# Designing a minibinder against a MerR-type domain

Target, an HTH MerR-type domain-containing protein: MNIGELERRSGLGRHALRYYEKLGLIVAHRQANNYRSYSDQTVSDLAFIQSAQGAGFSLAEIGDILAARRGNSINCAQGAALVAGKMAEIQAKISTLQAAYAFLDAERAKLEASAIAQGLPLIASYTR

Starting binder, 67 residues: SHLSMEEQAERAAENARRIAREIVRRRREAEGDDESDAAAAARVRFITRLYLFRFFLRKMFLGDDDD

Modelled complex:
């Protein structure tokens, strides 16, 4: 398929697709007229890339997974290790964010106590 | 299977969206949440990506071949 059809089927713009091609995440085939064409496998690879990014994998990590798949060098033990490594990374981020939350909660309480002491109305949180 | 990988991935994506919408709908009902429609839609997109990633993980690492 051409790049226009790939845009439509993937939901990604040309700039993103060309960037992924530059990184080796997707592969274009040169036709006899020197135009790029993309396989149907490219559509599923793009869906994988987007889903893996949603799960917290970097483009570099995703590139390594795709290269190993194309070389037939992946197995379930490797898959488990990849997921476990990402889980540990996410747990570290959760711990950091929990510390930030506790710090901000203490500062918010001090500011609200000051507002009450001055007779100022408290404002509901700005959640969105 | 009789479906191409692309057809299987498309079916998986639709199923992931359906699951994600149901999870978000049930949570909003249970919590009486004032969450905006935009925030709910973002949550649906996030959960959809996780369930689609699950599909690809199972295909890549469990194989589904001859078990």
């Amino acid at each position: 398929m051409n790049i226009g059809e790939l845009e439509r089927r993937s939901g990604l713009g040309r700039h993103a697709l060309r960037y992924y091609e530059k990184l080796g995440l997707i592969v274009a085939h040169r036709q006899a007229n020197n135009y790029r064409s993309y396989s149907d496998q490219t559509v599923s690879d793009l869906a994988f890339i987007q889903s893996a990014q949603g799960a917290g994998f970097s483009l570099a990590e995703i590139g390594d997974i795709l290269a190993a798949r194309r070389g037939n060098s992946i197995n379930c033990a490797q898959g488990a290790a990849l997921v476990a490594g990402k889980m540990a990374e996410i747990q570290a981020k959760i711990s950091t964010l929990q510390a930030a939350y506790a710090f901000l909660d203490a500062e918010r309480a001090k500011l609200e106590a000051s507002a009450i002491a001055q007779g100022l109305p408290l404002i509901a949180s700005y959640t969105r | 299977s009789h479906l191409s990988m692309e057809e299987q991935a498309e079916r998986a994506a639709e199923n992931a969206r359906r699951i994600a919408r149901e999870i978000v709908r049930r949570r909003r009902e249970a919590e009486g949440d004032d969450e905006s429609d935009a925030a709910a839609a973002a949550r649906v997109r996030f959960i959809t990506r996780l369930y689609l990633f699950r599909f690809f993980l199972r295909k890549m690492f469990l194989g589904d071949d001859d078990d």

The site is a mostly helical surface of the target, with a hydrophobic patch around Phe48, Ala55 and Phe57. The binder faces it with helix 2, while helix 1 passes near target Asp40 and Ser44. All structures and effects here come from computation, and none from experiment. Each mutant is made from the best design so far and compared with it.

## The hydrophobic face and its flanks

For F53T+L57W, the predicted effect is strongly negative. Binder Phe53 normally lies against target Phe48, Ser51, Ala52, Ala55 and Phe57, and binder Leu57 against target Val83. The mutant has no reliable pose. Threonine may leave a cavity, tryptophan may crowd its neighbors, or both.

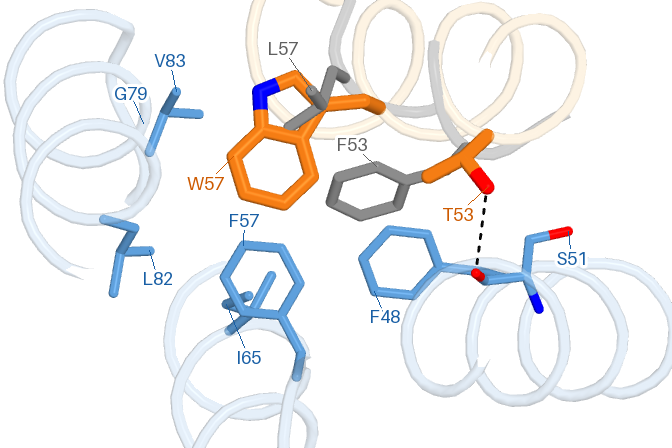
F53T+L57W near target Phe48, Phe57 and Val83, with old side chains gray, new ones orange and target residues blue. In every panel, a dashed line is a polar contact in that particular model; the discussion ignores those that don't recur across predictions.

With E6N+R49L, predicted affinity increases. Binder Glu6 only grazes the target, whereas Asn6 hydrogen bonds to the backbone of target Asp40 and Ser44. Leu49 keeps the arginine's contact with target Gly54 and adds Ser51, and binder Asp34 gains a salt bridge to target Arg128. Removing a negative charge near Asp40 could help, as could the extra packing. Both changes are carried forward.

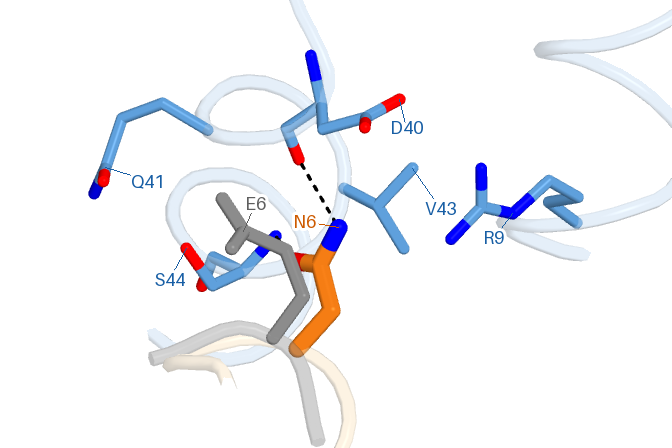
E6N beside target Arg9, Asp40 and Ser44.

L50F+F53Y+F61M sends computed binding far down, leaving no dependable pose. The original side chains cover target Ala55, the hydrophobic patch and the stretch from Ile74 to Gly79, respectively. Tyrosine might bury an unpaired hydroxyl, but any of the three changes could be responsible.

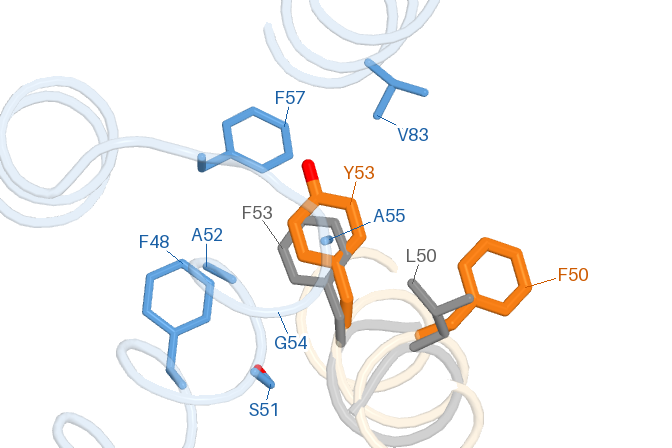
L50F and F53Y, overlaid on the earlier pose, near target Phe48, Ala55 and Phe57.

Predicted affinity decreases sharply with D34E+L57N. The binder's placement becomes uncertain. Glutamate retains the charge that pairs with target Arg128, while asparagine brings a polar amide to the nonpolar target Val83. That makes L57N the likelier cause, though it is not tested alone.

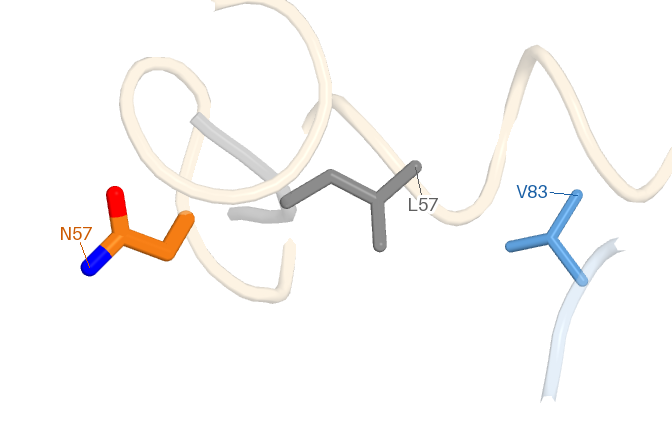
L57N beside target Val83.

## The aromatic side chains and their neighbors

The pair L52F+F61W has a large negative predicted effect. Binder Leu52 rests on target Ser51, and binder Phe61 on target Ile74, Asn75, Cys76 and Gly79. Both replacements are hydrophobic but bulkier, and no convincing pose emerges, so space may be limited at one or both positions.

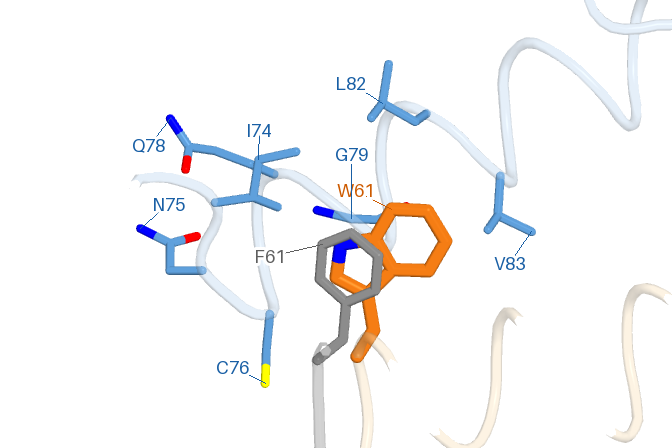
F61W among target Ile74, Asn75, Cys76 and Gly79.

Under F53N+F56H, computed binding goes down steeply. Binder Phe53 and Phe56 both contact target Phe48, and Phe56 also covers target Ala47. With more polar side chains in their place, the complex cannot be modelled reliably, plausibly because too little nonpolar surface remains.

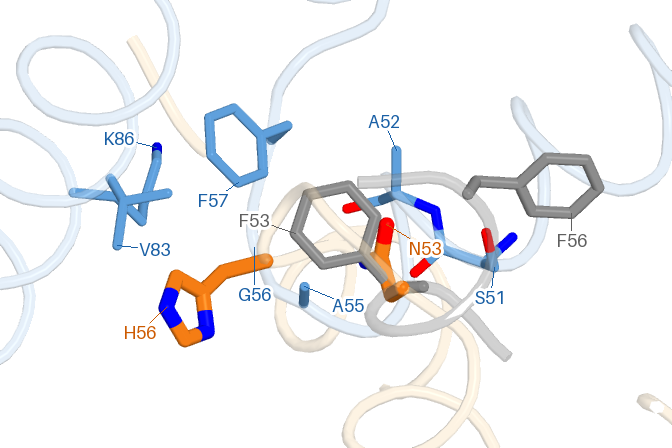
F53N+F56H, overlaid on the earlier pose, near target Ser51, Ala55 and Phe57.

F56Y+F61A greatly decreases predicted affinity. One change adds a hydroxyl beside target Ala47 and Phe48, and the other removes the ring lying along target Ile74 to Gly79. The resulting pose is too uncertain to show which matters more.

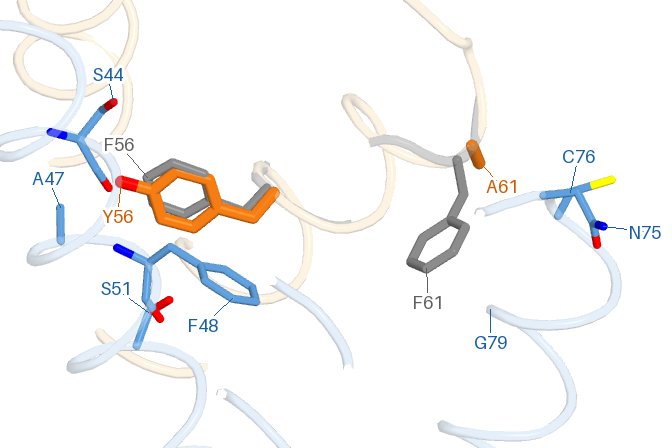
F56Y+F61A, overlaid on the earlier pose, near target Phe48, Cys76 and Gly79.

The predicted effect of L50N+L52E is negative. The two leucines sit on target Ala55 and Ser51, whereas asparagine only brushes Gly54 and Ala55, and glutamate hardly reaches Ser51. Binder Asp34 also loses its salt bridge. Polar side chains seem to cover this surface less well, although the binder still docks.

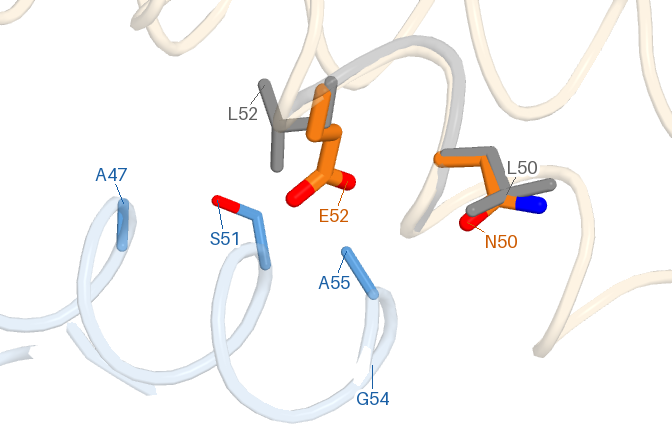
L50N+L52E facing target Ser51, Gly54 and Ala55.

With L50W+F56S, computed binding goes a long way down, and no trustworthy pose remains. A bulky indole replaces the leucine on target Ala55, while serine gives up the ring against target Ala47 and Phe48. Either crowding or lost packing could explain the result.

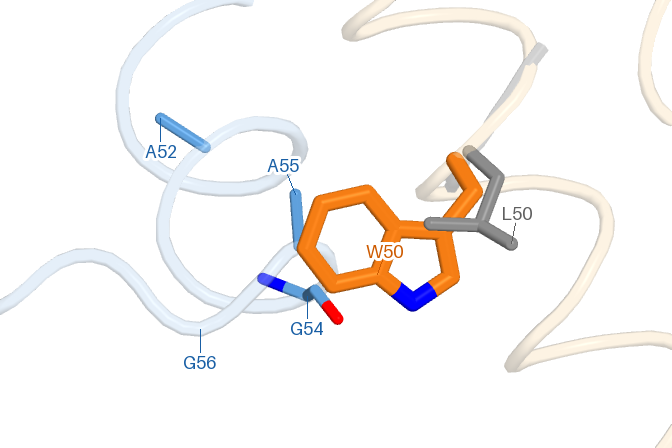
L50W, overlaid on the earlier pose, near target Gly54 and Ala55.

## Helix 1 and the surface around target Phe48

A9I decreases predicted affinity. Isoleucine presses on target Ser44, which binder Ala9 only skims, but binder Asn6 loses its hydrogen bond to that serine's backbone. The larger side chain may nudge helix 1 out of position, so closer contact need not be a gain.

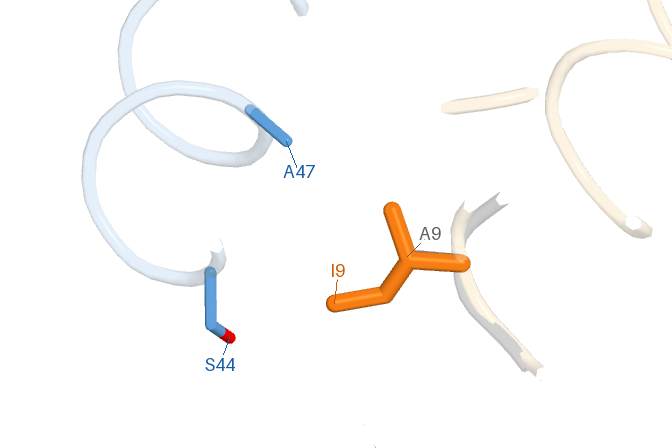
A9I beside target Ser44 and Ala47.

For M60W, the predicted effect is positive. Binder Met60 lies against target Phe48, Ile65 and Arg69, and tryptophan keeps Phe48 and Arg69 while exchanging Ile65 for Leu66. Next door, binder Phe61 gains contact with target Leu82 and trades its packing on target Cys76 for a hydrogen bond between their backbones. The broad indole probably fills this spot better and helps seat its neighbor. Trp60 is kept.

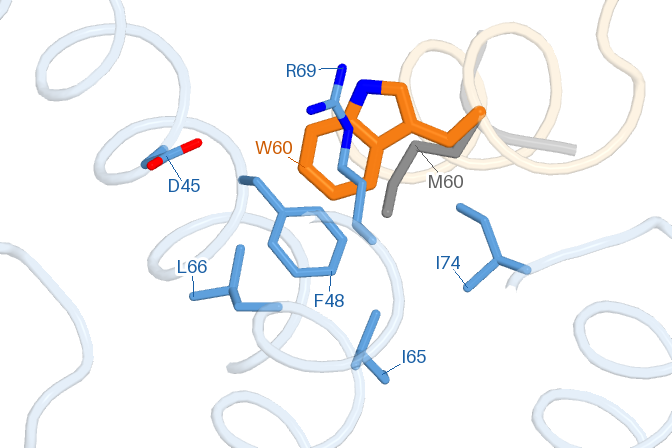
M60W among target Phe48, Ile65, Leu66 and Arg69.

F53N on its own drives computed binding far down. Without the ring that spans the target patch from Phe48 to Phe57, the binder finds no reliable pose. A small amide presumably cannot fill this hydrophobic space, and this change alone could account for the earlier F53N+F56H result.

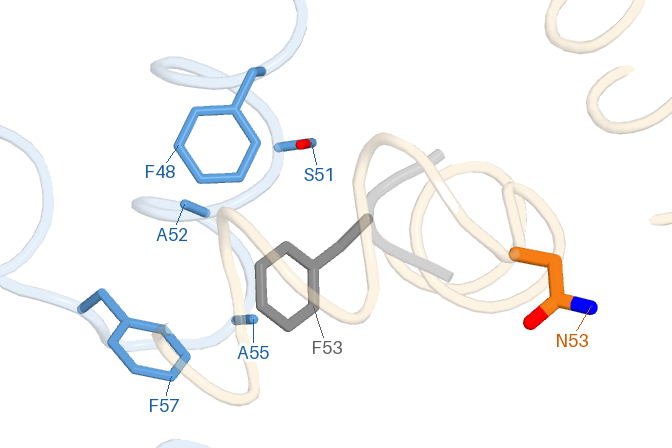
F53N, overlaid on the earlier pose, near target Phe48, Ala52 and Phe57.

Predicted affinity increases with A9V+F46R. Binder Ala9 by now rests on target Ser44, and valine lightly touches both Ser44 and Ala47. Binder Phe46 grazes target Gly54, while Arg46 makes no lasting contact. These contacts do not explain the gain, and neither change can be credited separately. Both are retained.

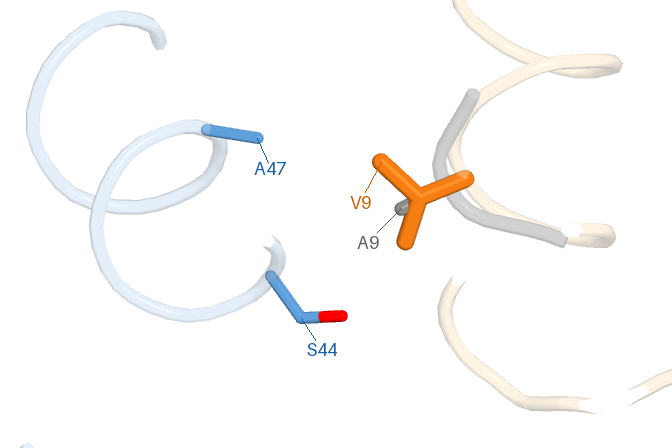
A9V beside target Ser44 and Ala47.

M5Y+V44A+T48S makes computed binding go up. Binder Met5 just reaches target Ser44, and tyrosine extends this light contact to Gln41 and Arg69. Binder positions 44 and 48 have no steady target contact before or after. Binder Arg45 gains a hydrogen bond to target Gln50, and Asn6 and Val9 settle against target Asp40 and Ser44, respectively. Meanwhile, Asn6 loses both bonds to the target backbone, and Asp34 loses its salt bridge. The helices may have shifted slightly, and all three changes are carried forward.

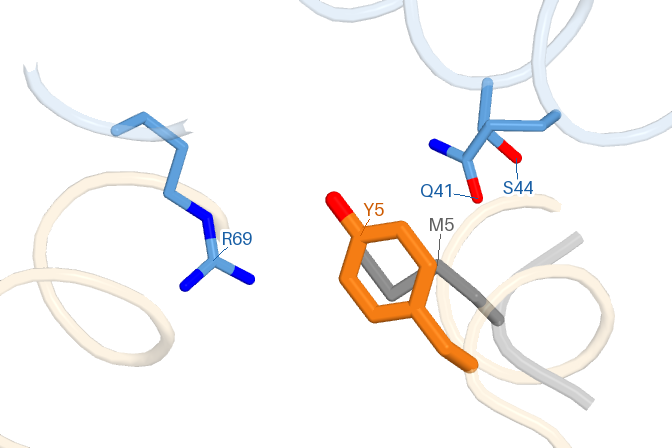
M5Y near target Gln41, Ser44 and Arg69.

## Along helix 2, from target Cys76 to Ala55

F61Q has a strongly negative predicted effect. Binder Phe61 nestles against target Ile74, Gly79 and Leu82 and shares a backbone hydrogen bond with Cys76. Glutamine keeps only a faint contact with Cys76. Binder Trp60 also leaves target Phe48 and Leu66 for Ile65, Ile74 and Gly79, suggesting that the phenyl ring holds this whole end of the helix in place.

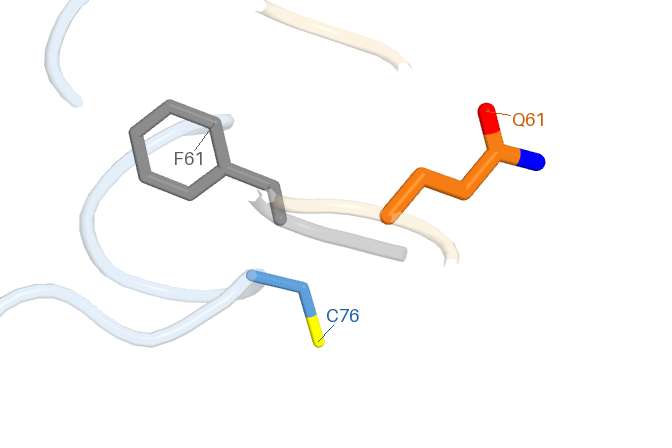
F61Q near target Cys76, with the earlier binder overlaid on the new pose.

With V9A+F56N, predicted affinity decreases greatly. Alanine gives up the valine's contact with target Ser44, and binder Asn6 comes off target Asp40. Asn56 still meets target Phe48 but loses Ala47. Since earlier leading designs carry Ala9, the lost ring is the likelier cause, though this remains an inference.

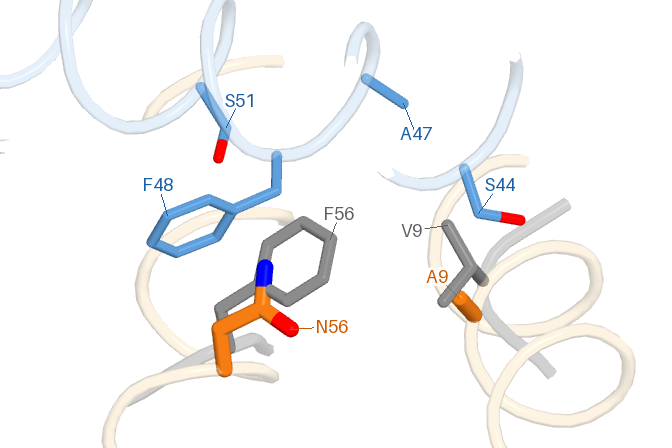
V9A+F56N near target Ser44, Ala47 and Phe48.

L50M leaves computed binding essentially unchanged. Leucine sits on target Ala55, while methionine makes no persistent contact, so this particular contact appears to contribute little. The best design so far keeps Leu50.

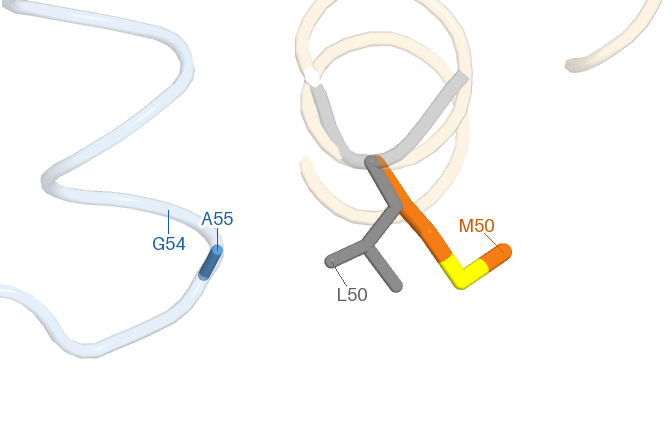
L50M near target Gly54 and Ala55.

## The whole interface

The best design overall carries M5Y+E6N+A9V+V44A+F46R+T48S+R49L+M60W. Its predicted affinity is far above that of the starting binder, and its interface is modelled with confidence.

Its sequence: SHLSYNEQVERAAENARRIAREIVRRRREAEGDDESDAAAAARARRISLLYLFRFFLRKWFLGDDDD

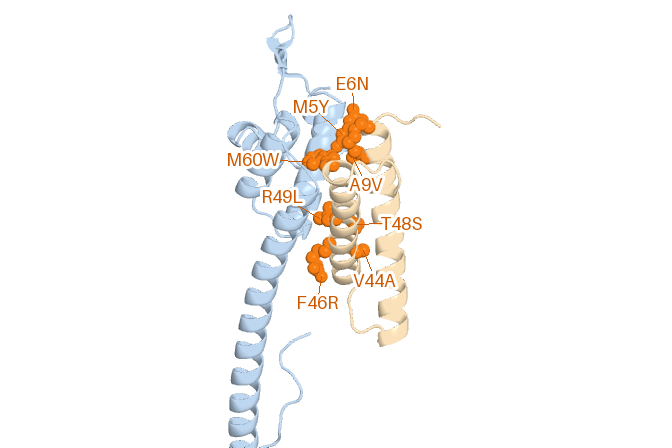
The final complex, with the target pale blue, the binder pale orange and side chains that differ from the start as orange spheres.

The predictions favor a hydrophobic stripe along binder helix 2 with large aromatics at its core. Phe53 covers the target patch from Phe48 to Phe57, Trp60 meets target Phe48, Leu66 and Arg69, and Phe61 fits against target Ile74, Gly79 and Leu82. Single changes support all three choices. Phe56, on target Ala47 and Phe48, also looks important, although it is only ever changed alongside other residues. Leucines at binder positions 49, 52 and 57 complete the stripe, while position 50 accepts leucine or methionine.

At the edge, the predictions favor Asn6 and Arg45, which in the final model hydrogen bond to target Ser44 and Gln50, with a modest side chain such as valine at binder position 9. The Asp34 salt bridge appears dispensable. They argue against polar replacements at binder positions 53 and 61, against isoleucine at position 9 and, less firmly, against polar residues at 52, 56 and 57 or extra bulk at 50, 52, 57 and 61.